Nanobody variants against a cytochrome b6-f iron-sulfur subunit

The target was the cytochrome b6-f complex iron-sulfur subunit from Erysipelotrichales, or possibly one domain of it.

Target sequence: MIKNRILATKELKLNCNQGKVIRYQGRLVAIYKDSQKRYFYFSPYCPHLKCVIEFNEKDQTWNCPCHGSIFDCYGHLVSGPSTKPLKRY

Starting nanobody, numbered sequentially rather than by an antibody scheme: QVQLQESGGGLVQAGGSLRLSCTTSGRTSLILDVSWFRQAPGEEREFVGAIIPIIGDTDYADSVKGRFTISRDNAKNTFYLQMNSLKTEDTAVYYCAARVLRGGPSPGGIRYWGQGTQVTVSS

All structures were modelled, and their effects on binding were computed rather than measured.

1. The first mutant swapped G to D at position 103 in the nanobody's CDR3, where the glycine had only grazed target K87 and Y89. Predicted affinity was higher than for the starting design, and this mutant became the reference, the design on which further swaps were built and judged. D103 made marginal contact with target R27, so attraction between opposite charges was a plausible reason.

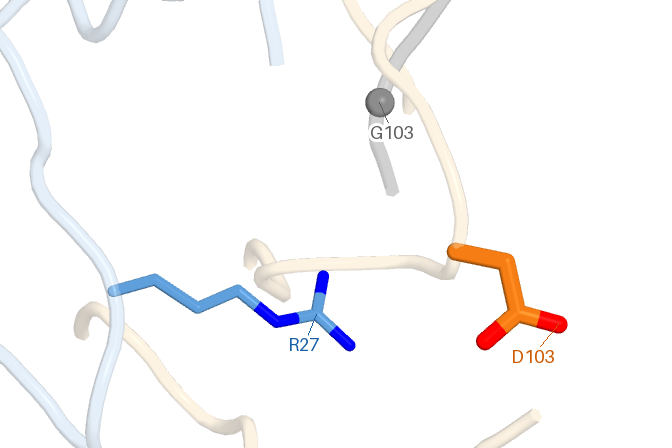
G to D at position 103 near target R27, with the old binder overlaid on the new pose; close-ups show old side chains gray, new ones orange and target residues blue. Each close-up shows one of several predicted models, with close polar atoms joined by dashes; a bond that most other predictions lack is treated as absent in the text.

2. Next came I to H at position 55 in CDR2 and R to W at position 102 in CDR3. I55 had rested against target L12, L14 and Y39, while the R102 backbone hydrogen-bonded to target R27. The pair was predicted to impair binding severely and was dropped. No reliable pose emerged, so neither swap could be singled out.

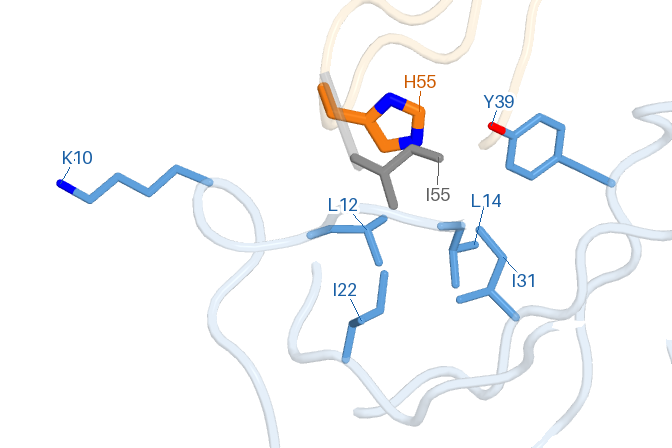
I to H at position 55, with target L12, L14 and Y39 among the residues drawn.

3. Swapping I to T at position 55 altered the same contact with target L12, L14 and Y39. Predicted affinity was essentially unchanged, and the reference stayed. T55 lost L14 but still lay against L12 and Y39, adding a hydrogen bond to the tyrosine. That bond may have offset the smaller hydrophobic surface.

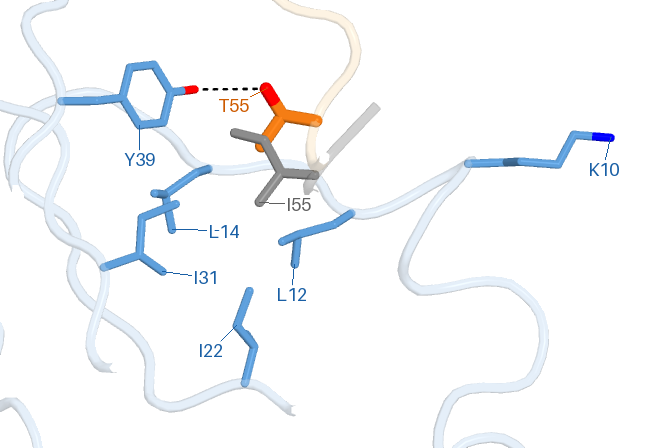
I to T at position 55, shown with target L12, L14, Y39 and their neighbors.

4. This mutant combined D to G at position 33 in CDR1 with L to K at position 101 in CDR3. D33 had leaned on target Y41 and hydrogen-bonded to it, and L101 had nestled against target R27, V29 and Y89. The combination was computed to be highly unfavorable and was discarded. The complex could not be modelled with confidence. Losing the Y41 bond or bringing a positive charge toward R27 could each have contributed.

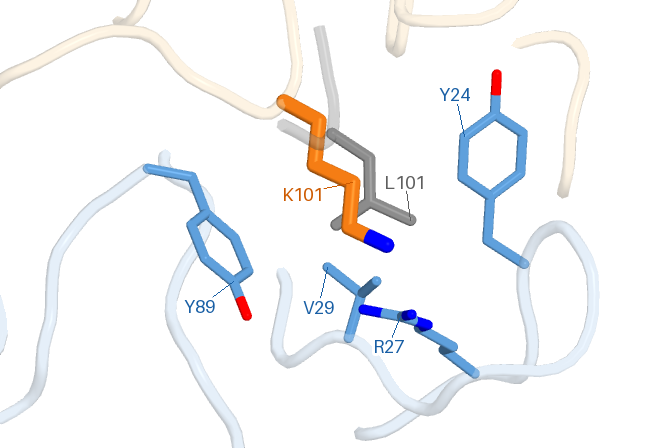
L to K at position 101, with target Y24, R27, V29 and Y89.

5. In CDR2, I to V at position 54 trimmed a side chain that lay across target I22 and Y24. The swap was expected to reduce affinity and was not kept. V54 reached only Y24, and the nanobody shifted, bringing its I52 against target I31 and its D57 against target L14. These new contacts apparently did not make up for the altered fit.

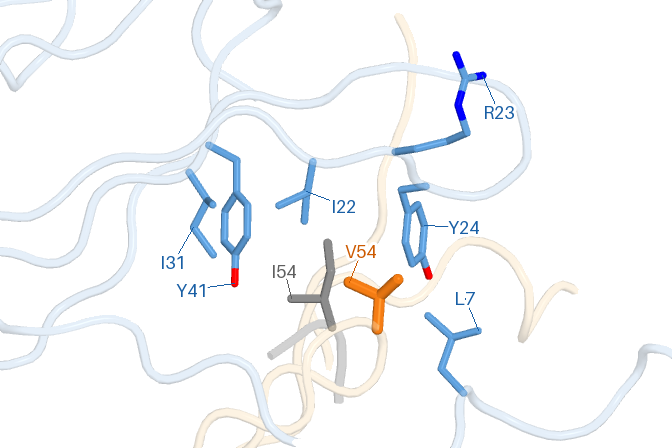
I to V at position 54, with target I22, Y24 and nearby residues.

6. I to V at position 54 was then paired with G to N at position 56. I54 had touched target I22 and Y24, whereas G56 had no consistent partner. Predicted affinity stayed about level with the reference, which was retained. Here V54 held both contacts, and binder I55 gained one with target I31. The asparagine seemed to cancel the cost of the valine, perhaps through loop shape, since it made no lasting target contact itself.

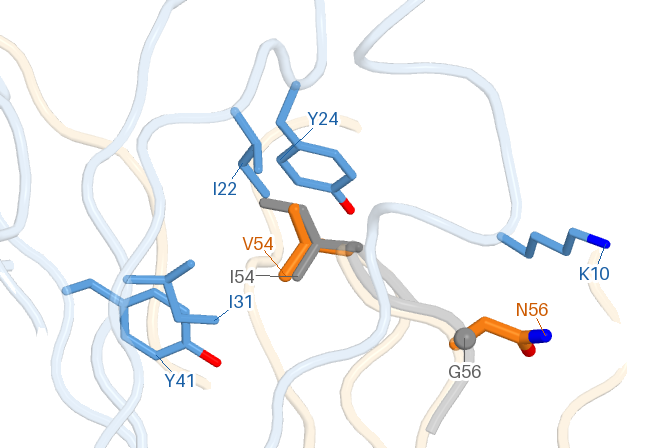
I to V at position 54 and G to N at position 56, with target K10, I22 and Y24.

7. The swap G to T at position 108 added a side chain where CDR3 only brushed target R88. It was computed to be roughly neutral, so the glycine stayed. T108 engaged R88 just as lightly, suggesting that there was room here but little for a threonine to grip.

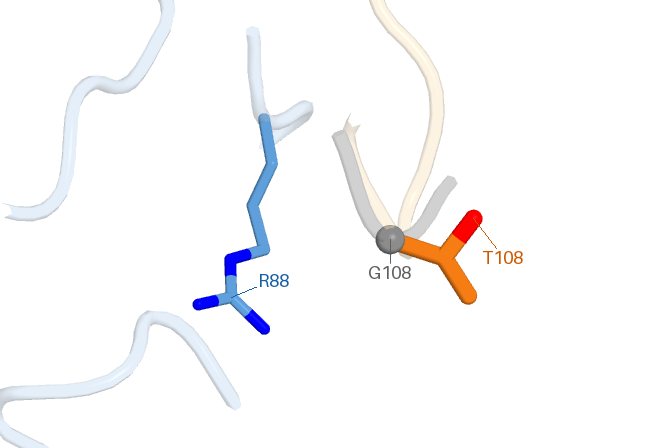
G to T at position 108 beside target R88.

8. One residue along, G to S at position 109 replaced a glycine that skimmed target R88 and Y89. Predicted affinity was lower, and the reference stood. S109 hydrogen-bonded to the Y89 backbone and CDR2 gained some contacts, but binder R99 lost its bond to the target Y39 backbone, L101 left target V29, and I54 left target I22. The new bond probably came at the expense of a better fit elsewhere.

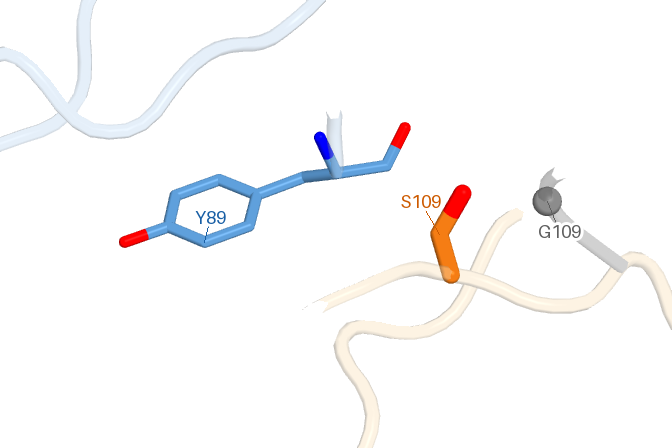
G to S at position 109 near target Y89, with the old binder overlaid on the new pose.

9. I to M at position 31 in CDR1 came with I to Y at position 54. The binder's I31 had hydrogen-bonded through its backbone to target Y24, and I54 had sat on target I22 and Y24. Together they were predicted to impair binding and were set aside. M31 preserved the backbone bond, while Y54 left I22 and lay along target R23, Y24 and Q25. Losing I22 echoed mutant 5, although the methionine's share could not be separated.

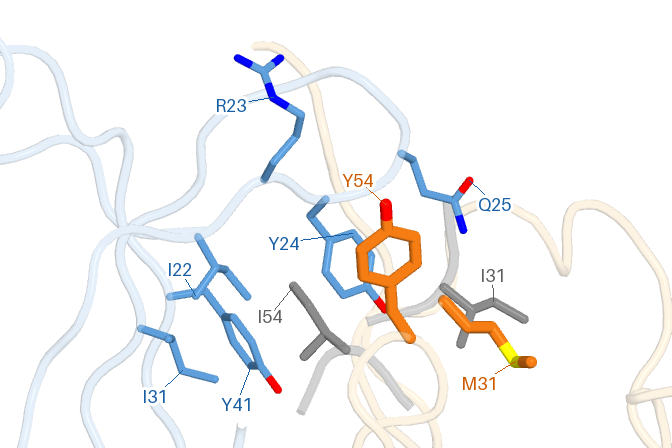
I to Y at position 54 and I to M at position 31, with target I22, R23, Y24 and Q25.

10. With G to Q at position 109, a longer polar side chain replaced the glycine at the fringe of target R88 and Y89. This was computed to be unfavorable, leaving the reference in place. Q109 settled against Y89 and binder P107 against target K87, but L101 again lost target V29. As serine had done the same, a side chain here may have disturbed the seating of CDR3.

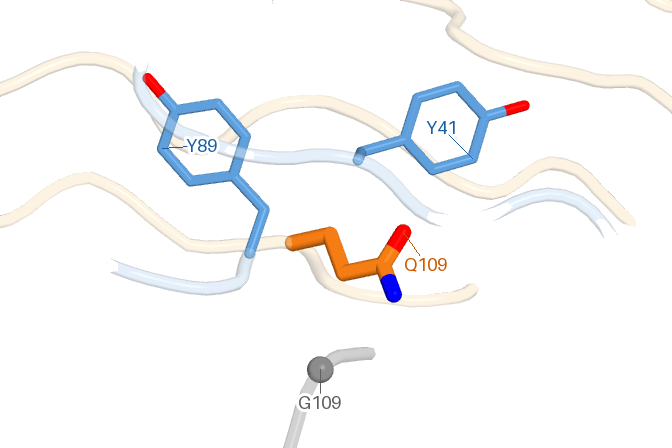
G to Q at position 109 near target Y41 and Y89, with the old binder overlaid on the new pose.

11. P to V at position 105 changed a CDR3 residue that had made only glancing contact with target K87. No appreciable change in affinity was predicted, and the proline was retained. V105 packed against target K87 and Y89, and CDR2 picked up contacts too. Why the added packing brought no benefit was unclear.

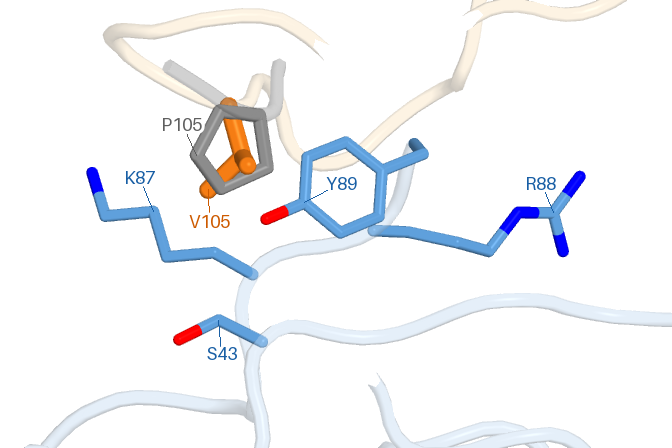
P to V at position 105, with target S43, K87, R88 and Y89.

12. The next mutant joined I to T at position 55 with G to N at position 56. I55 had contacted target L12, L14 and Y39, and G56 had no stable contact. The pair was expected to enhance affinity, and both swaps entered the reference. T55 again touched L12 and hydrogen-bonded to Y39, while N56 now lay against target E11. Because the threonine alone had been neutral, the asparagine appeared to make the difference in this setting, possibly by extending the interface to E11.

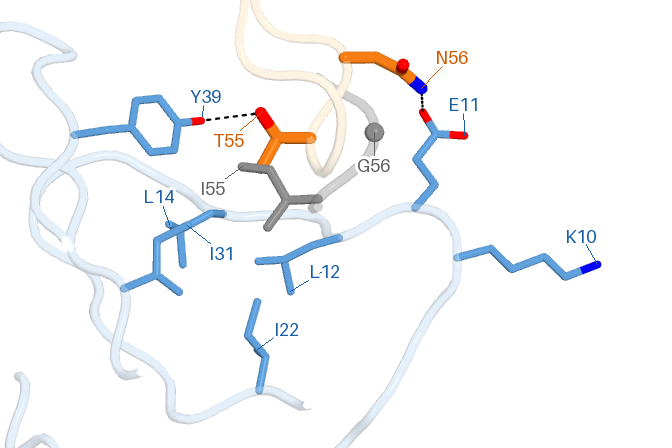
I to T at position 55 and G to N at position 56, with target E11, L12, L14 and Y39.

13. Two charge-preserving swaps followed in CDR3, R to K at position 99 and R to K at position 102. R99 had hydrogen-bonded to the target Y39 backbone and lain against target Y41 and Y89, while the R102 backbone bonded to target R27. Predicted affinity was much lower, and both arginines stayed. K102 kept its backbone bond, but K99 turned to the Y89 backbone. The nanobody moved, and its P105 and S106 lost contacts with target K87 through Y89. Charge alone seemed insufficient, with position 99 the likelier cause.

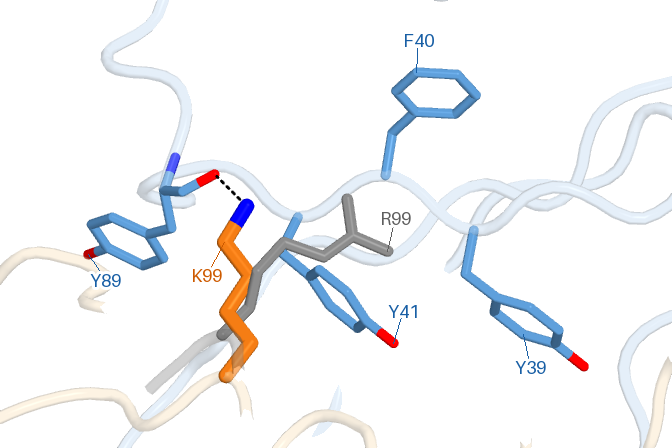
R to K at position 99, with target Y39, F40, Y41 and Y89.

14. Also in CDR3, G to R at position 104 was combined with G to E at position 108. G104 had no regular partner, and G108 lay at the edge of target R88. These swaps were predicted to improve binding, and the mutant became the reference. The contacts did not explain it: R104 found no steady partner, E108 only grazed R88, and binder I54 even lost target I22. Attraction to R88 or a less flexible loop might have helped, but neither swap could be credited alone.

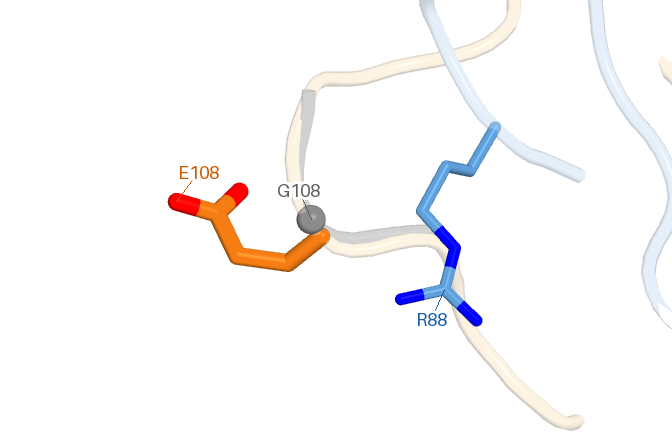
G to E at position 108 beside target R88.

15. D to I at position 33 was tried with E to R at position 108. D33 had hydrogen-bonded to target Y41, and E108 had lightly touched target R88. The mutant was computed to be strongly unfavorable and was not carried forward. I33 lay against target Y39 and Y41 but could offer no side-chain hydrogen bond. Binder L32 gained a backbone bond to Y41, while R99 came off that ring. Disruption around Y41, repulsion between R108 and R88, or both could have been responsible.

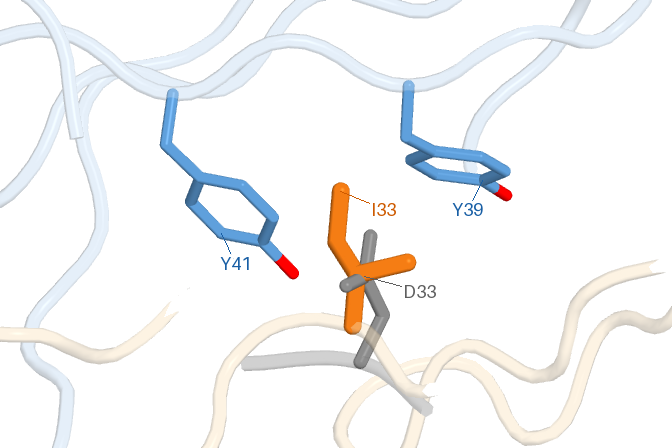
D to I at position 33, with target Y39 and Y41.

16. Aromatic rings entered CDR3 through R to Y at position 99 and P to F at position 105. R99 had engaged the target Y39 backbone and Y41, and P105 by now rested on target K87, R88 and Y89. This pair was expected to reduce affinity sharply, so the reference held. Modelling gave no trustworthy pose, leaving a poor fit of one or both rings as a conjecture.

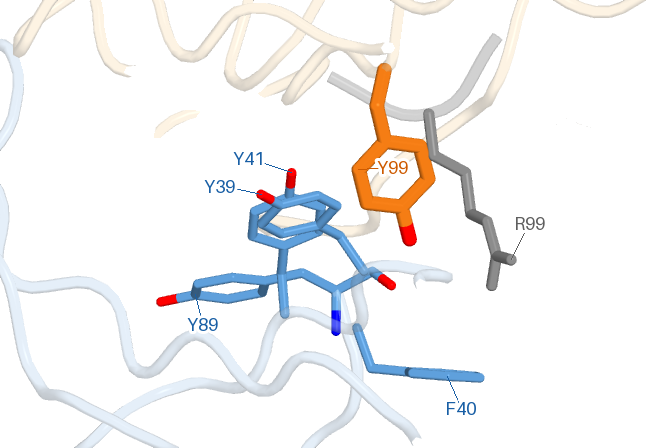
R to Y at position 99, with target Y39, F40, Y41 and Y89.

17. P to D at position 105 and S to K at position 106 placed charges along the end of the target chain. P105 had covered target K87, R88 and Y89, and S106 had shared a backbone-to-backbone hydrogen bond with R88. Predicted affinity was far lower, and neither swap was kept. Both new residues lacked stable contacts, and binder L101 and R102 lost their backbone bonds to target R27. This stretch of CDR3 seemed to have peeled away. Since valine had been tolerated at 105 earlier, losing proline was probably not the whole explanation.

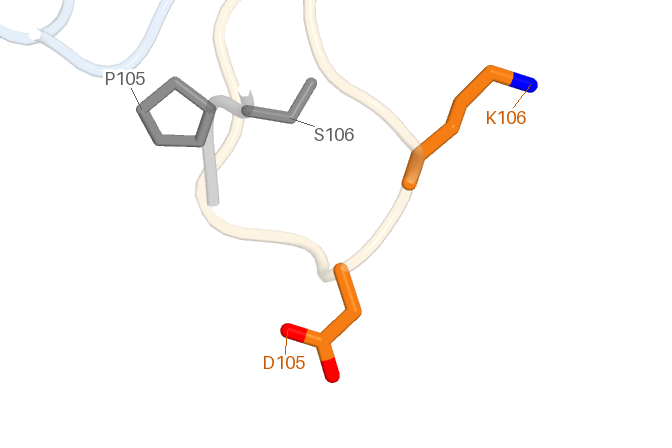
P to D at position 105 and S to K at position 106, with the old binder overlaid on the new pose.

18. A single swap, R to I at position 99, replaced the arginine that lay against target Y41 and bonded to the target Y39 backbone. It was predicted to impair binding, and the arginine stayed. I99 packed against target Y41 and Y89 without the Y39 bond, and binder R102 lost its backbone bond to target R27. Hydrophobic contact apparently could not replace arginine's long reach and hydrogen-bonding tip.

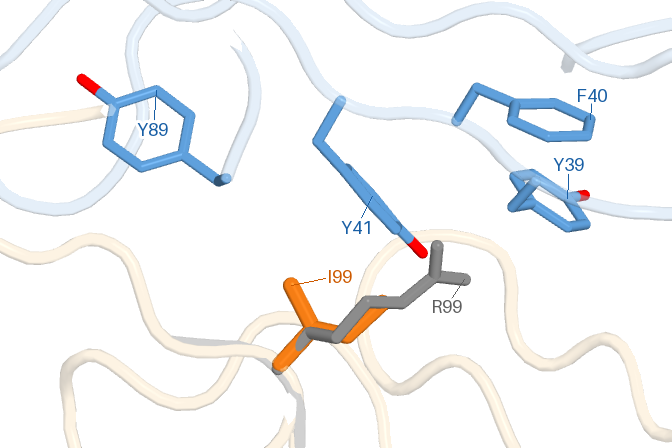
R to I at position 99, with target Y39, F40, Y41 and Y89.

19. D to Y at position 57 in CDR2 accompanied R to L at position 99. D57 had formed a salt bridge with target K33 and a hydrogen bond to target Y39, while R99 spanned Y41 and the Y39 backbone. The result was computed to be very unfavorable, and the reference was unchanged. In a shifted pose, Y57 lay on target K37 and Y39, and L99 on Y41. The old residues' polar bonds were gone, as were those from binder D33 to Y41 and T55 to Y39. Loss of this network was the likely cause, though the two swaps' shares were uncertain.

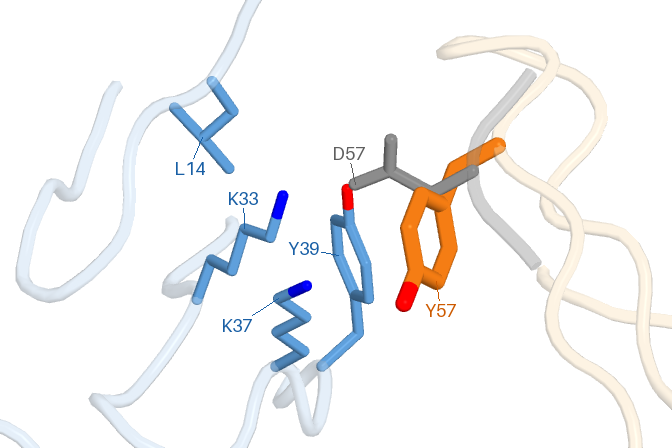
D to Y at position 57, with target L14, K33, K37 and Y39.

The best design overall was mutant 14, with a confidently modelled interface and a predicted affinity far higher than the start's. It carried G to D at position 103, I to T at position 55, G to N at position 56, G to R at position 104 and G to E at position 108.

Final sequence: QVQLQESGGGLVQAGGSLRLSCTTSGRTSLILDVSWFRQAPGEEREFVGAIIPITNDTDYADSVKGRFTISRDNAKNTFYLQMNSLKTEDTAVYYCAARVLRDRPSPEGIRYWGQGTQVTVSS

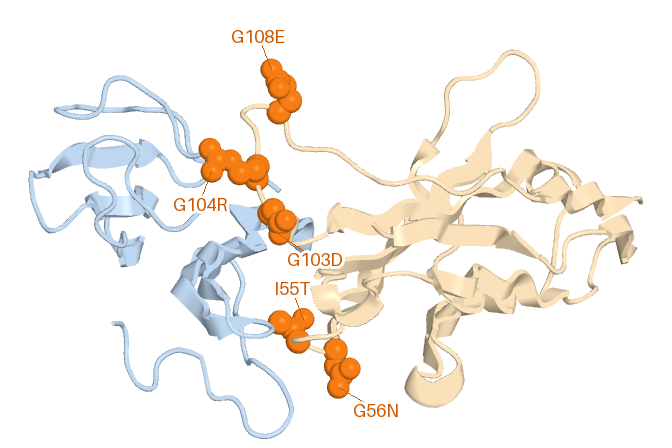
The whole final complex, with the target pale blue, the binder pale orange and side chains that differ from the start as orange spheres.

The predictions favored a binder that met the target's strand tyrosines, Y39 and Y41, with hydrogen bonds as well as packing. That meant arginine at 99, aspartate at 33, and aspartate at 57, which also paired with target K33, although neither aspartate was changed alone. Hydrophobic binder residues surrounded this core: L32 against target Y24 and Y41, I52 against Y39, I54 against L12 and Y24, and L101 against V29 and Y89. Position 55 accepted isoleucine or threonine, and threonine did best beside an asparagine at 56 that reached target E11.

In CDR3, the predictions favored aspartate at 103, which formed a salt bridge with target R27 in the final model, and the pairing of R104 with E108. They also favored a compact nonpolar residue at 105, with the S106 backbone bonded to target R88, and glycine at 109. They argued against replacing R99, trading the polar bonds at the tyrosines for hydrophobic bulk, or introducing D105 and K106 together. An extra local contact was seldom favored when established contacts were lost elsewhere.